# Antibody mutations against a bacterial carrier domain-containing protein

The target is a carrier domain-containing protein from bacteria: MITERLKKVILGELNLDDYYFQDSTTANLVPGWDSLKHIAILASIEKEYGIRFKSLEVIRLKNLGQLQELVARKVEEESERKGE

The starting antibody Fv, numbered sequentially along each chain: VH: EVQLVESGGGLVQPGGSLRLSCAASGFTISDYLMNWVRQAPGKGLEWVGEIGDSTTSYTTHYAESVKGRFTISRDDSKNSLYLQMNSLKTEDTAVYYCARLLNLDWRYRDEDDTFSPWGQGTTVTVSS VL: DIVMTQTPLSLSVTPGQPASISCKSSQSLLALNFNYFLNWVLQKPGQSPQRLIYEASNRDSGVPDRFSGSGSGTDFTLKISRVEAEDVGVYYCMQIALTYTFGQGTKLEIK

Modelled complex:
Amino acid sequence: MITERLKKVILGELNLDDYYFQDSTTANLVPGWDSLKHIAILASIEKEYGIRFKSLEVIRLKNLGQLQELVARKVEEESERKGE
Amino acid sequence: EVQLVESGGGLVQPGGSLRLSCAASGFTISDYLMNWVRQAPGKGLEWVGEIGDSTTSYTTHYAESVKGRFTISRDDSKNSLYLQMNSLKTEDTAVYYCARLLNLDWRYRDEDDTFSPWGQGTTVTVSS
Amino acid sequence: DIVMTQTPLSLSVTPGQPASISCKSSQSLLALNFNYFLNWVLQKPGQSPQRLIYEASNRDSGVPDRFSGSGSGTDFTLKISRVEAEDVGVYYCMQIALTYTFGQGTKLEIK
């Protein structure tokens, strides 16, 4: 399930008012989502959530649902690290 | 110069064990997933397994043909990769390569994706 | 598991003529960022494998521009516009989307 928080970050980078995102959504289906914007989107997600992606975590993402799952894992990891 | 050098191959009986080593130079393996790939005589390439880095908690994955018999490990301080092979079968006879199959940095993808080093291979023969 | 199927398994080409190798995957190899989890690898006689093409269409450094990759989804093609003697060897497609799987290989020979 794609959260409104993640959706807003992506729409903001793409200058879109709205778009129907599904877990199966890939970048080629979304207006304006090219390779340069993909980099900008990932960087904006890092900034929004206070997380950092490793290359190995992101290069195998098949769709937006997997990106959402990764973000959730990274947020949980960061919360656990700071809770120590 | 980027290099991967395998060692430890040899002749072993069915049911035996053998440990392969792979020494890396010219790059630091700690940043990468590392892989073993094999090639039986006159046959194609077959992926054997991979071991992740610290960000994946060194998770391993294996081809079904070797699962339960082979174990991949790494020693990042020695810049080395290992393959422990147990309960060897004649069908395990092959040249074994270590390789870096996946090397993208998502921030600099096009530049960083120009390298995929493979070793020269080490030969394992499983025969009575 | 993702199954990779190559055709043909053997190819004999007159020098200077084109060659084409097909690779089909049992699942889509499309990544989130519209790239593809498909690489091409060449093993020349007596040598270790080397990657030629990554993400379906990008040549590795030093690979001549007579090599080109194309395709989408589940259907991919490697083309050599004019085969040279140094191009002999076995060509493998390889998926990297779910661990790794190689095709069976295509042996390229000179007539």
């Amino acid at each position: 399930m794609i959260t409104e928080r993640l959706k807003k970050v992506i729409l903001g980078e793409l200058n879109l008012d709205d778009y129907y995102f599904q877990d199966s959504t890939t970048a080629n289906l979304v207006p304006g989502w090219d390779s340069l914007k993909h980099i900008a989107i990932l960087a904006s997600i890092e900034k929004e959530y206070g997380i950092r992606f490793k290359s190995l975590e992101v290069i195998r993402l098949k769709n937006l649902g997997q990106l959402q799952e990764l973000v959730a894992r990274k947020v949980e990891e960061e919360s656990e690290r700071k809770g120590e | 110069e980027v290099q991967l050098v395998e060692s430890g191959g040899g002749l072993v009986q069915p049911g035996g064990s053998l440990r392969l080593s792979c020494a890396a130079s010219g790059f630091t393996i700690s940043d990468y997933l590392m892989n073993w790939v094999r090639q039986a005589p006159g046959k194609g390439l077959e992926w054997v397994g991979e071991i992740g880095d610290s960000t994946t908690s060194y998770t391993t994955h294996y081809a079904e043909s070797v699962k339960g018999r082979f174990t991949i490990s790494r020693d990042d301080s020695k810049n080395s990769l290992y393959l422990q092979m147990n309960s060897l079968k004649t069908e395990d006879t092959a040249v074994y390569y270590c390789a870096r199959l996946l090397n993208l940095d998502w921030r600099y993808r096009d530049e960083d994706d120009t390298f995929s080093p493979w070793g020269q291979g080490t030969t394992v023969t499983v025969s009575s | 598991d993702i199954v990779m199927t190559q055709t043909p398994l053997s190819l004999s080409v007159t020098p200077g003529q084109p060659a084409s190798i097909s690779c089909k995957s049992s699942q889509s190899l499309l990544a989130l960022n519209f790239n593809y989890f498909l690489n091409w690898v060449l093993q020349k006689p007596g040598q270790s494998p080397q990657r030629l093409i990554y993400e379906a269409s990008n040549r590795d450094s030093g690979v001549p521009d007579r090599f080109s990759g194309s395709g989408s989804g589940t259907d991919f093609t490697l083309k050599i516009s004019r085969v040279e003697a140094e191009d002999v060897g076995v060509y493998y497609c390889m998926q990297i989307a779910l661990t790794y799987t190689f095709g069976q290989g295509t042996k390229l020979e000179i007539k």

All structures and binding effects described here are computed predictions rather than measurements.

## Step 1: Heavy-chain R107E

What does reversing a CDR-H3 charge with heavy-chain R107E do to the starting design?

The mutation is computed to be strongly favorable, and this variant becomes the current lead. Arginine forms a salt bridge with target E46 but sits near the like charge of target R52. Glutamate makes no steady contact, while heavy-chain Y108 gains packing against target I39 and A43 and a hydrogen bond to E46. Relieved repulsion or a resettled loop may outweigh the lost salt bridge.

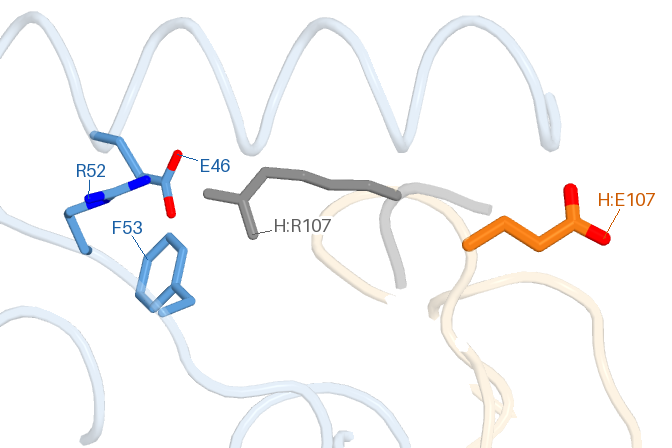
Heavy-chain R107E, with the old side chain in gray, the new one in orange and target E46, R52 and F53 in blue. Only one of the repeated predictions is pictured each time, with dashes for its possible hydrogen bonds; a bond that most other predictions lack is treated as absent in the text.

## Step 2: Heavy-chain N103D

How does heavy-chain N103D, in the same loop, compare with the current lead?

It is computed to be unfavorable and is dropped. Asparagine only grazes target I59, and aspartate has no steady partner. Heavy-chain Y108 also loses its contacts with target A43 and E46, suggesting that the added charge disturbs the loop.

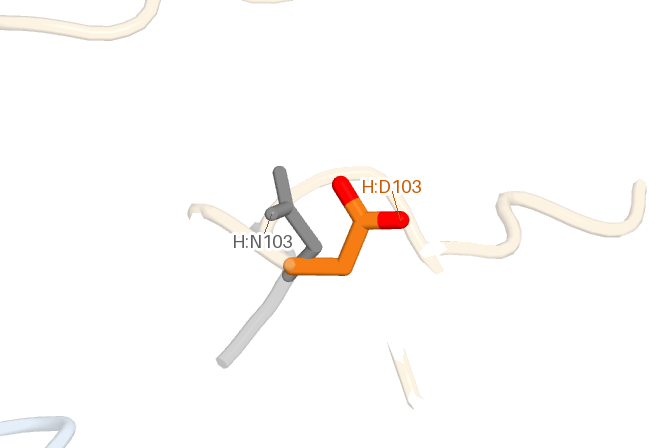
Heavy-chain N103D, with no target residue near enough to show.

## Step 3: Light-chain Y100S

What happens when light-chain Y100S removes a ring from CDR-L3?

This change is computed to be favorable and joins the current lead. Tyrosine hydrogen-bonds to target R60, which serine hardly reaches. Elsewhere, heavy-chain D53 gains packing against target L56, and heavy-chain E107 against target I39. The smaller side chain may give the interface room to settle.

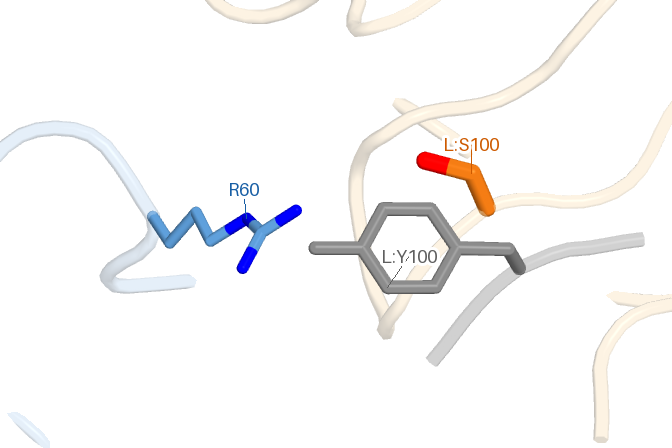
Light-chain Y100S beside target R60.

## Step 4: Light-chain F34Y

What is the effect of adding a hydroxyl in CDR-L1 with light-chain F34Y?

The addition is computed to be unfavorable, so phenylalanine stays. Its ring lies against target A27, N28, W33, D34 and S35, whereas tyrosine keeps only N28. The hydroxyl may be hard to accommodate there, displacing the ring.

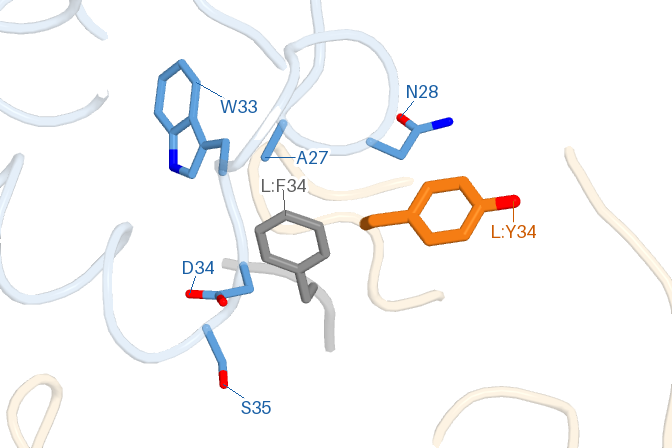
Light-chain F34Y with target A27, N28, W33, D34 and S35.

## Step 5: Light-chain N33V

How does light-chain N33V, a polar-to-nonpolar swap in CDR-L1, fare?

Valine is computed to be strongly unfavorable and is not kept. Both residues rest against target H38, but the binding pose shifts, and heavy-chain L102 loses its packing with target I59 and R60. Valine branches close to the backbone and may favor a different loop shape.

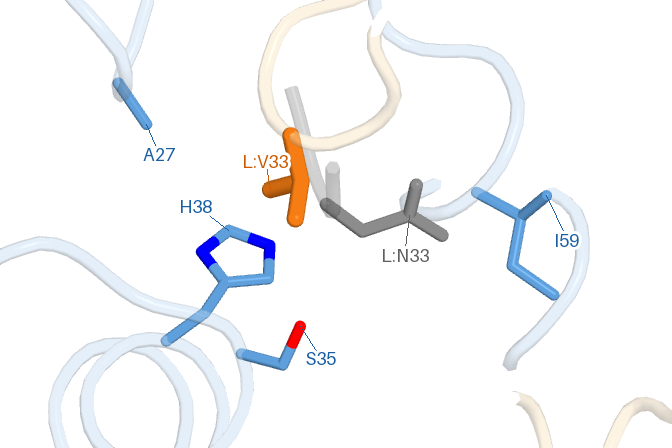
Light-chain N33V with target A27, S35, H38 and I59.

## Step 6: Light-chain L32N

What follows when light-chain L32N puts an amide at the neighboring position?

The result is computed to be strongly unfavorable, and leucine remains. It nestles among target T26, A27, H38, L61, K62, N63 and L67, and its backbone hydrogen-bonds to that of L61. The variant yields no reliable pose, so its contacts are unknown. This pocket probably needs a hydrophobic occupant.

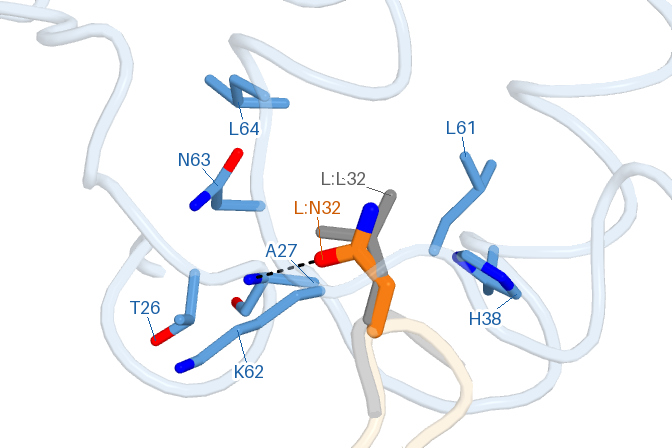
Light-chain L32N with target T26, A27, H38 and L61 through L64.

## Step 7: Light-chain L32D

How does a charge fare at that position, with light-chain L32D?

It too is computed to be strongly unfavorable, leaving the current lead unchanged. Again, the antibody cannot be placed with confidence. Burying a carboxylate where leucine meets target L61 and L67 would likely carry a heavy cost in lost hydration.

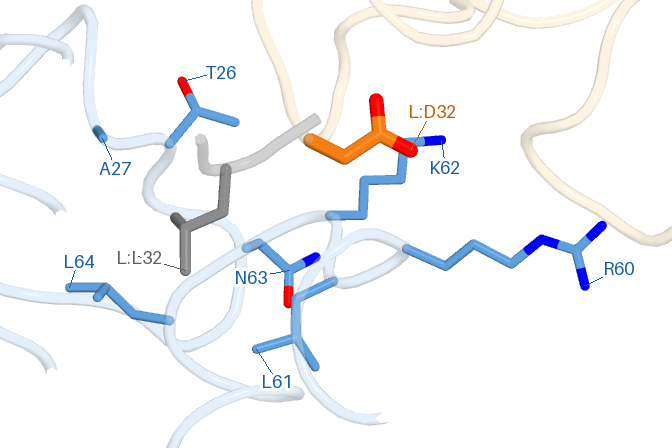
Light-chain L32D laid onto the earlier design's pose, with target T26, A27 and R60 through L64.

## Step 8: Light branching change, heavy-chain L33I

Does moving a side-chain branch in CDR-H1 with heavy-chain L33I matter?

The swap is computed to be about neutral and is not adopted. Both isomers lean on target L56, suggesting that this hydrophobic contact tolerates either shape.

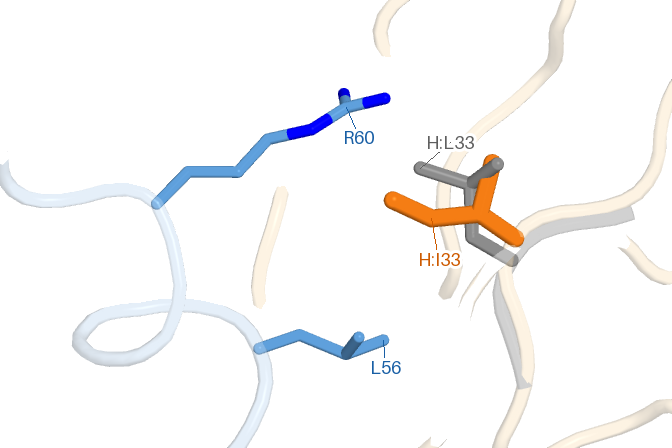
Heavy-chain L33I with target L56 and R60.

## Step 9: Heavy-chain Y108E

What comes of trading a CDR-H3 ring for an acid with heavy-chain Y108E?

Predicted binding is essentially unchanged, and tyrosine stays. In the current lead it only brushes target I39 and A43, and glutamate finds no lasting contact. There appears to be little to lose here.

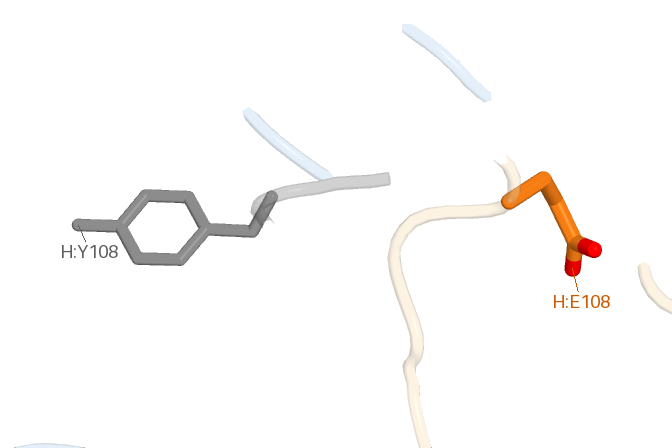
Heavy-chain Y108E, with the old binder laid onto the new pose and no target residue near enough to show.

## Step 10: Light-chain F34G

What happens when light-chain F34G removes this CDR-L1 side chain altogether?

The removal is computed to be roughly neutral and is not carried forward. Phenylalanine's broad packing gives way to glancing contact with target A27 and N28. New packing, including light-chain L30 against target T26, may compensate. Lost ring contacts alone therefore seem unlikely to explain step 4.

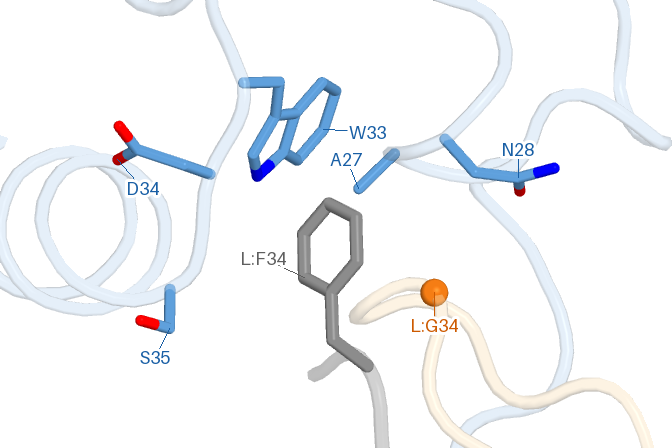
Light-chain F34G with target A27, N28, W33, D34 and S35.

## Step 11: Light-chain F37L

How does light-chain F37L, an aromatic-to-aliphatic change in CDR-L1, compare?

Leucine is computed to be favorable and enters the current lead. Phenylalanine contacts target I59 and R60, while leucine keeps only R60. A smaller group may fit more easily, but the contacts do not explain the gain.

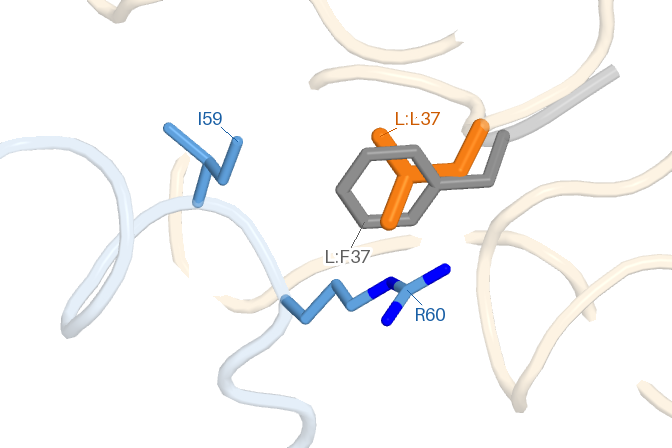
Light-chain F37L with target I59 and R60.

## Step 12: Heavy-chain E50L

What does heavy-chain E50L do by making a CDR-H2 position hydrophobic?

This mutation is computed to be strongly unfavorable and is set aside. Glutamate forms a salt bridge with target R60, which leucine merely grazes. That arginine also trades its hydrogen bond to the light-chain T99 backbone for one to light-chain L98. Losing the countercharge is the likely cost.

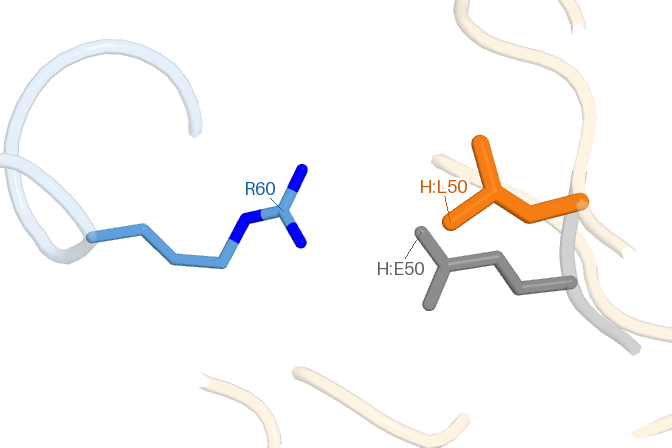
Heavy-chain E50L beside target R60.

## Step 13: Light-chain S100W

How does CDR-L3 respond to a large ring, with light-chain S100W?

Tryptophan is computed to be strongly unfavorable, so serine stays. Neither makes much contact with target R60, but heavy-chain contacts rearrange, and heavy-chain L102 loses its packing against that arginine. Together with step 3, this suggests that bulk here crowds the interface.

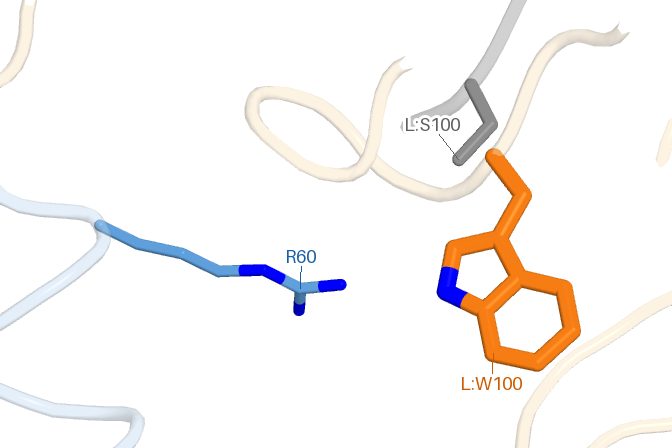
Light-chain S100W beside target R60.

## Step 14: Heavy-chain Y108F

Does removing a CDR-H3 hydroxyl with heavy-chain Y108F make a difference?

The computed effect is negligible, and the current lead stands. In its model, tyrosine now packs against and hydrogen-bonds to target E46, whereas phenylalanine rests on target I39. The two arrangements may be of similar value.

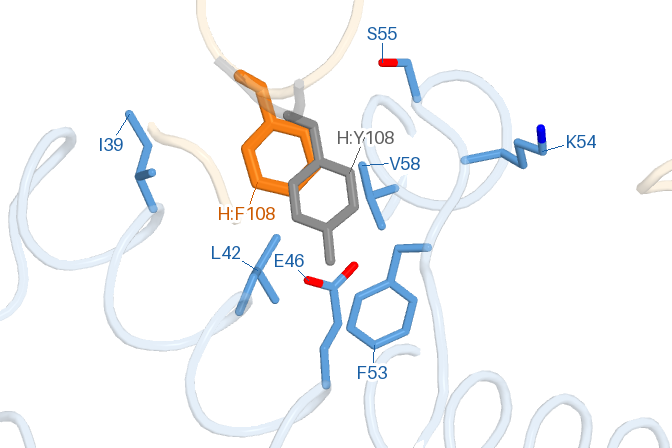
Heavy-chain Y108F with target I39, L42, E46, F53, K54, S55 and V58.

## Step 15: Heavy-chain Y32M

What does a flexible side chain bring to CDR-H1 in heavy-chain Y32M?

It is computed to be about neutral and is left out. Tyrosine only skims target L56 and methionine has no steady contact, consistent with a peripheral position.

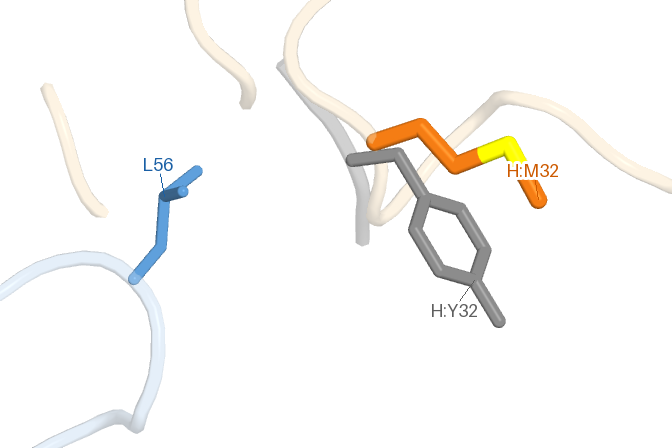
Heavy-chain Y32M near target L56.

## Step 16: Heavy-chain D31V

What about removing the adjacent charge with heavy-chain D31V?

That change is computed to be strongly unfavorable, and aspartate is retained. It scarcely meets target L56, and valine makes no steady contact, so direct contacts do not explain the penalty. Heavy-chain D53, T55 and L102 lose packing with target L56, E57 and R60, respectively, hinting at an indirect effect on loop placement.

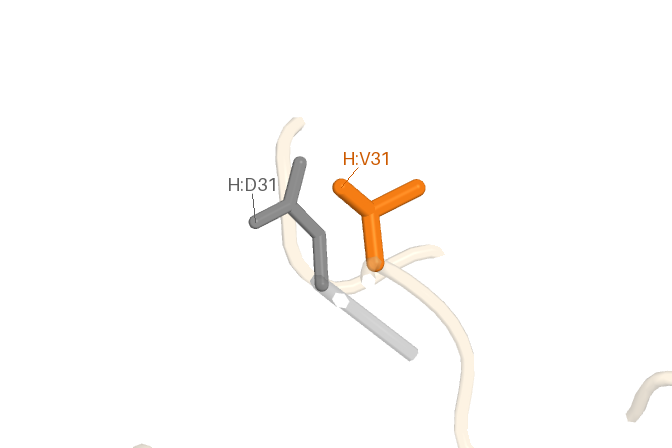
Heavy-chain D31V, with no target residue near enough to show.

## Step 17: Heavy-chain T55E

How does an added acid in CDR-H2, heavy-chain T55E, fare?

Computed binding stays about level, and threonine is kept. It lies against target K54 and E57. Glutamate preserves the K54 packing but approaches the like charge of E57, so attraction and repulsion may cancel.

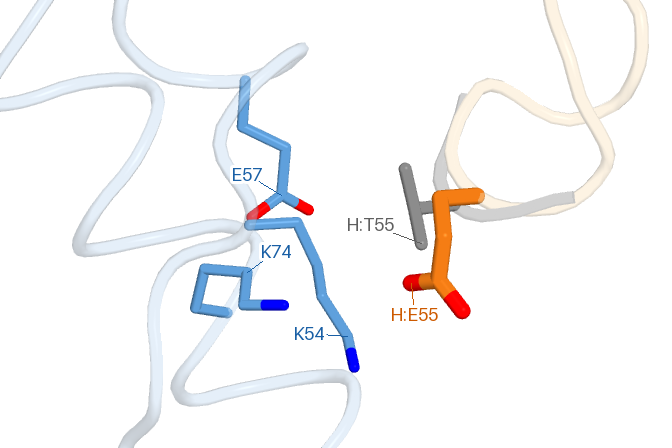
Heavy-chain T55E with target K54, E57 and K74.

## Step 18: Light-chain L30E

What results from placing an acid in CDR-L1 with light-chain L30E?

Glutamate is computed to be unfavorable and is not adopted. Leucine's packing against target N28 gives way to a hydrogen bond with target K62 involving the backbone. That bond apparently fails to repay the loss of nonpolar contact.

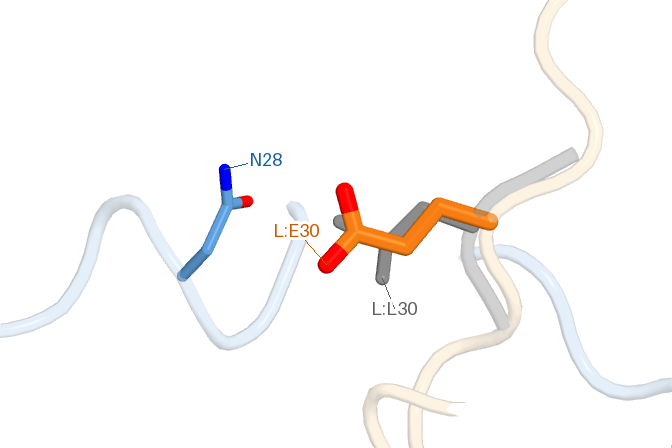
Light-chain L30E beside target N28.

## The best design and what the target favors

The best design carries heavy-chain R107E with light-chain Y100S and F37L, a combination computed to be strongly favorable relative to the start.

Its sequence is: VH: EVQLVESGGGLVQPGGSLRLSCAASGFTISDYLMNWVRQAPGKGLEWVGEIGDSTTSYTTHYAESVKGRFTISRDDSKNSLYLQMNSLKTEDTAVYYCARLLNLDWEYRDEDDTFSPWGQGTTVTVSS VL: DIVMTQTPLSLSVTPGQPASISCKSSQSLLALNFNYLLNWVLQKPGQSPQRLIYEASNRDSGVPDRFSGSGSGTDFTLKISRVEAEDVGVYYCMQIALTSTFGQGTKLEIK

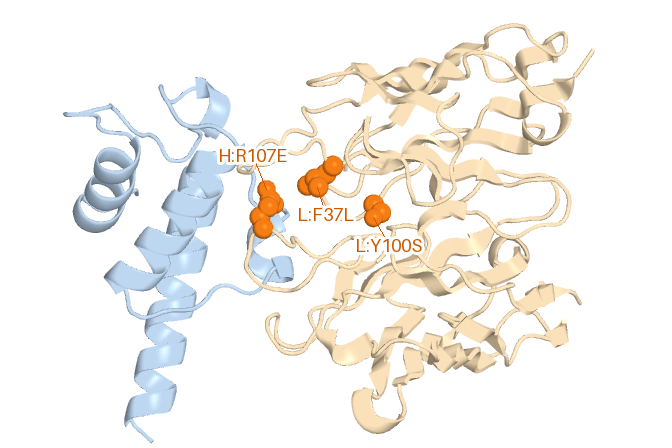
The final complex, with the target in pale blue, the binder in pale orange and side chains that differ from the start as orange spheres.

The predictions favor two anchors. One is a hydrophobic leucine at light-chain 32, in the pocket lined by target H38, L61 and L67. The other surrounds target R60, with a salt bridge from heavy-chain E50, packing from heavy-chain L102 and backbone hydrogen bonds from light-chain I96 and T99. Nearby, smaller side chains are preferred to the aromatics tried: serine at light-chain 100 and leucine at light-chain 37.

The predictions also favor glutamate over arginine at heavy-chain 107, and keeping light-chain L30 and N33 and heavy-chain D31 and N103. Heavy-chain 32, 33, 55 and 108 tolerate the substitutions tried. For predicted binding, avoid tyrosine at light-chain 34 and, above all, polar residues at light-chain 32, bulk at light-chain 100, valine at light-chain 33 or heavy-chain 31, and loss of the acid paired with target R60.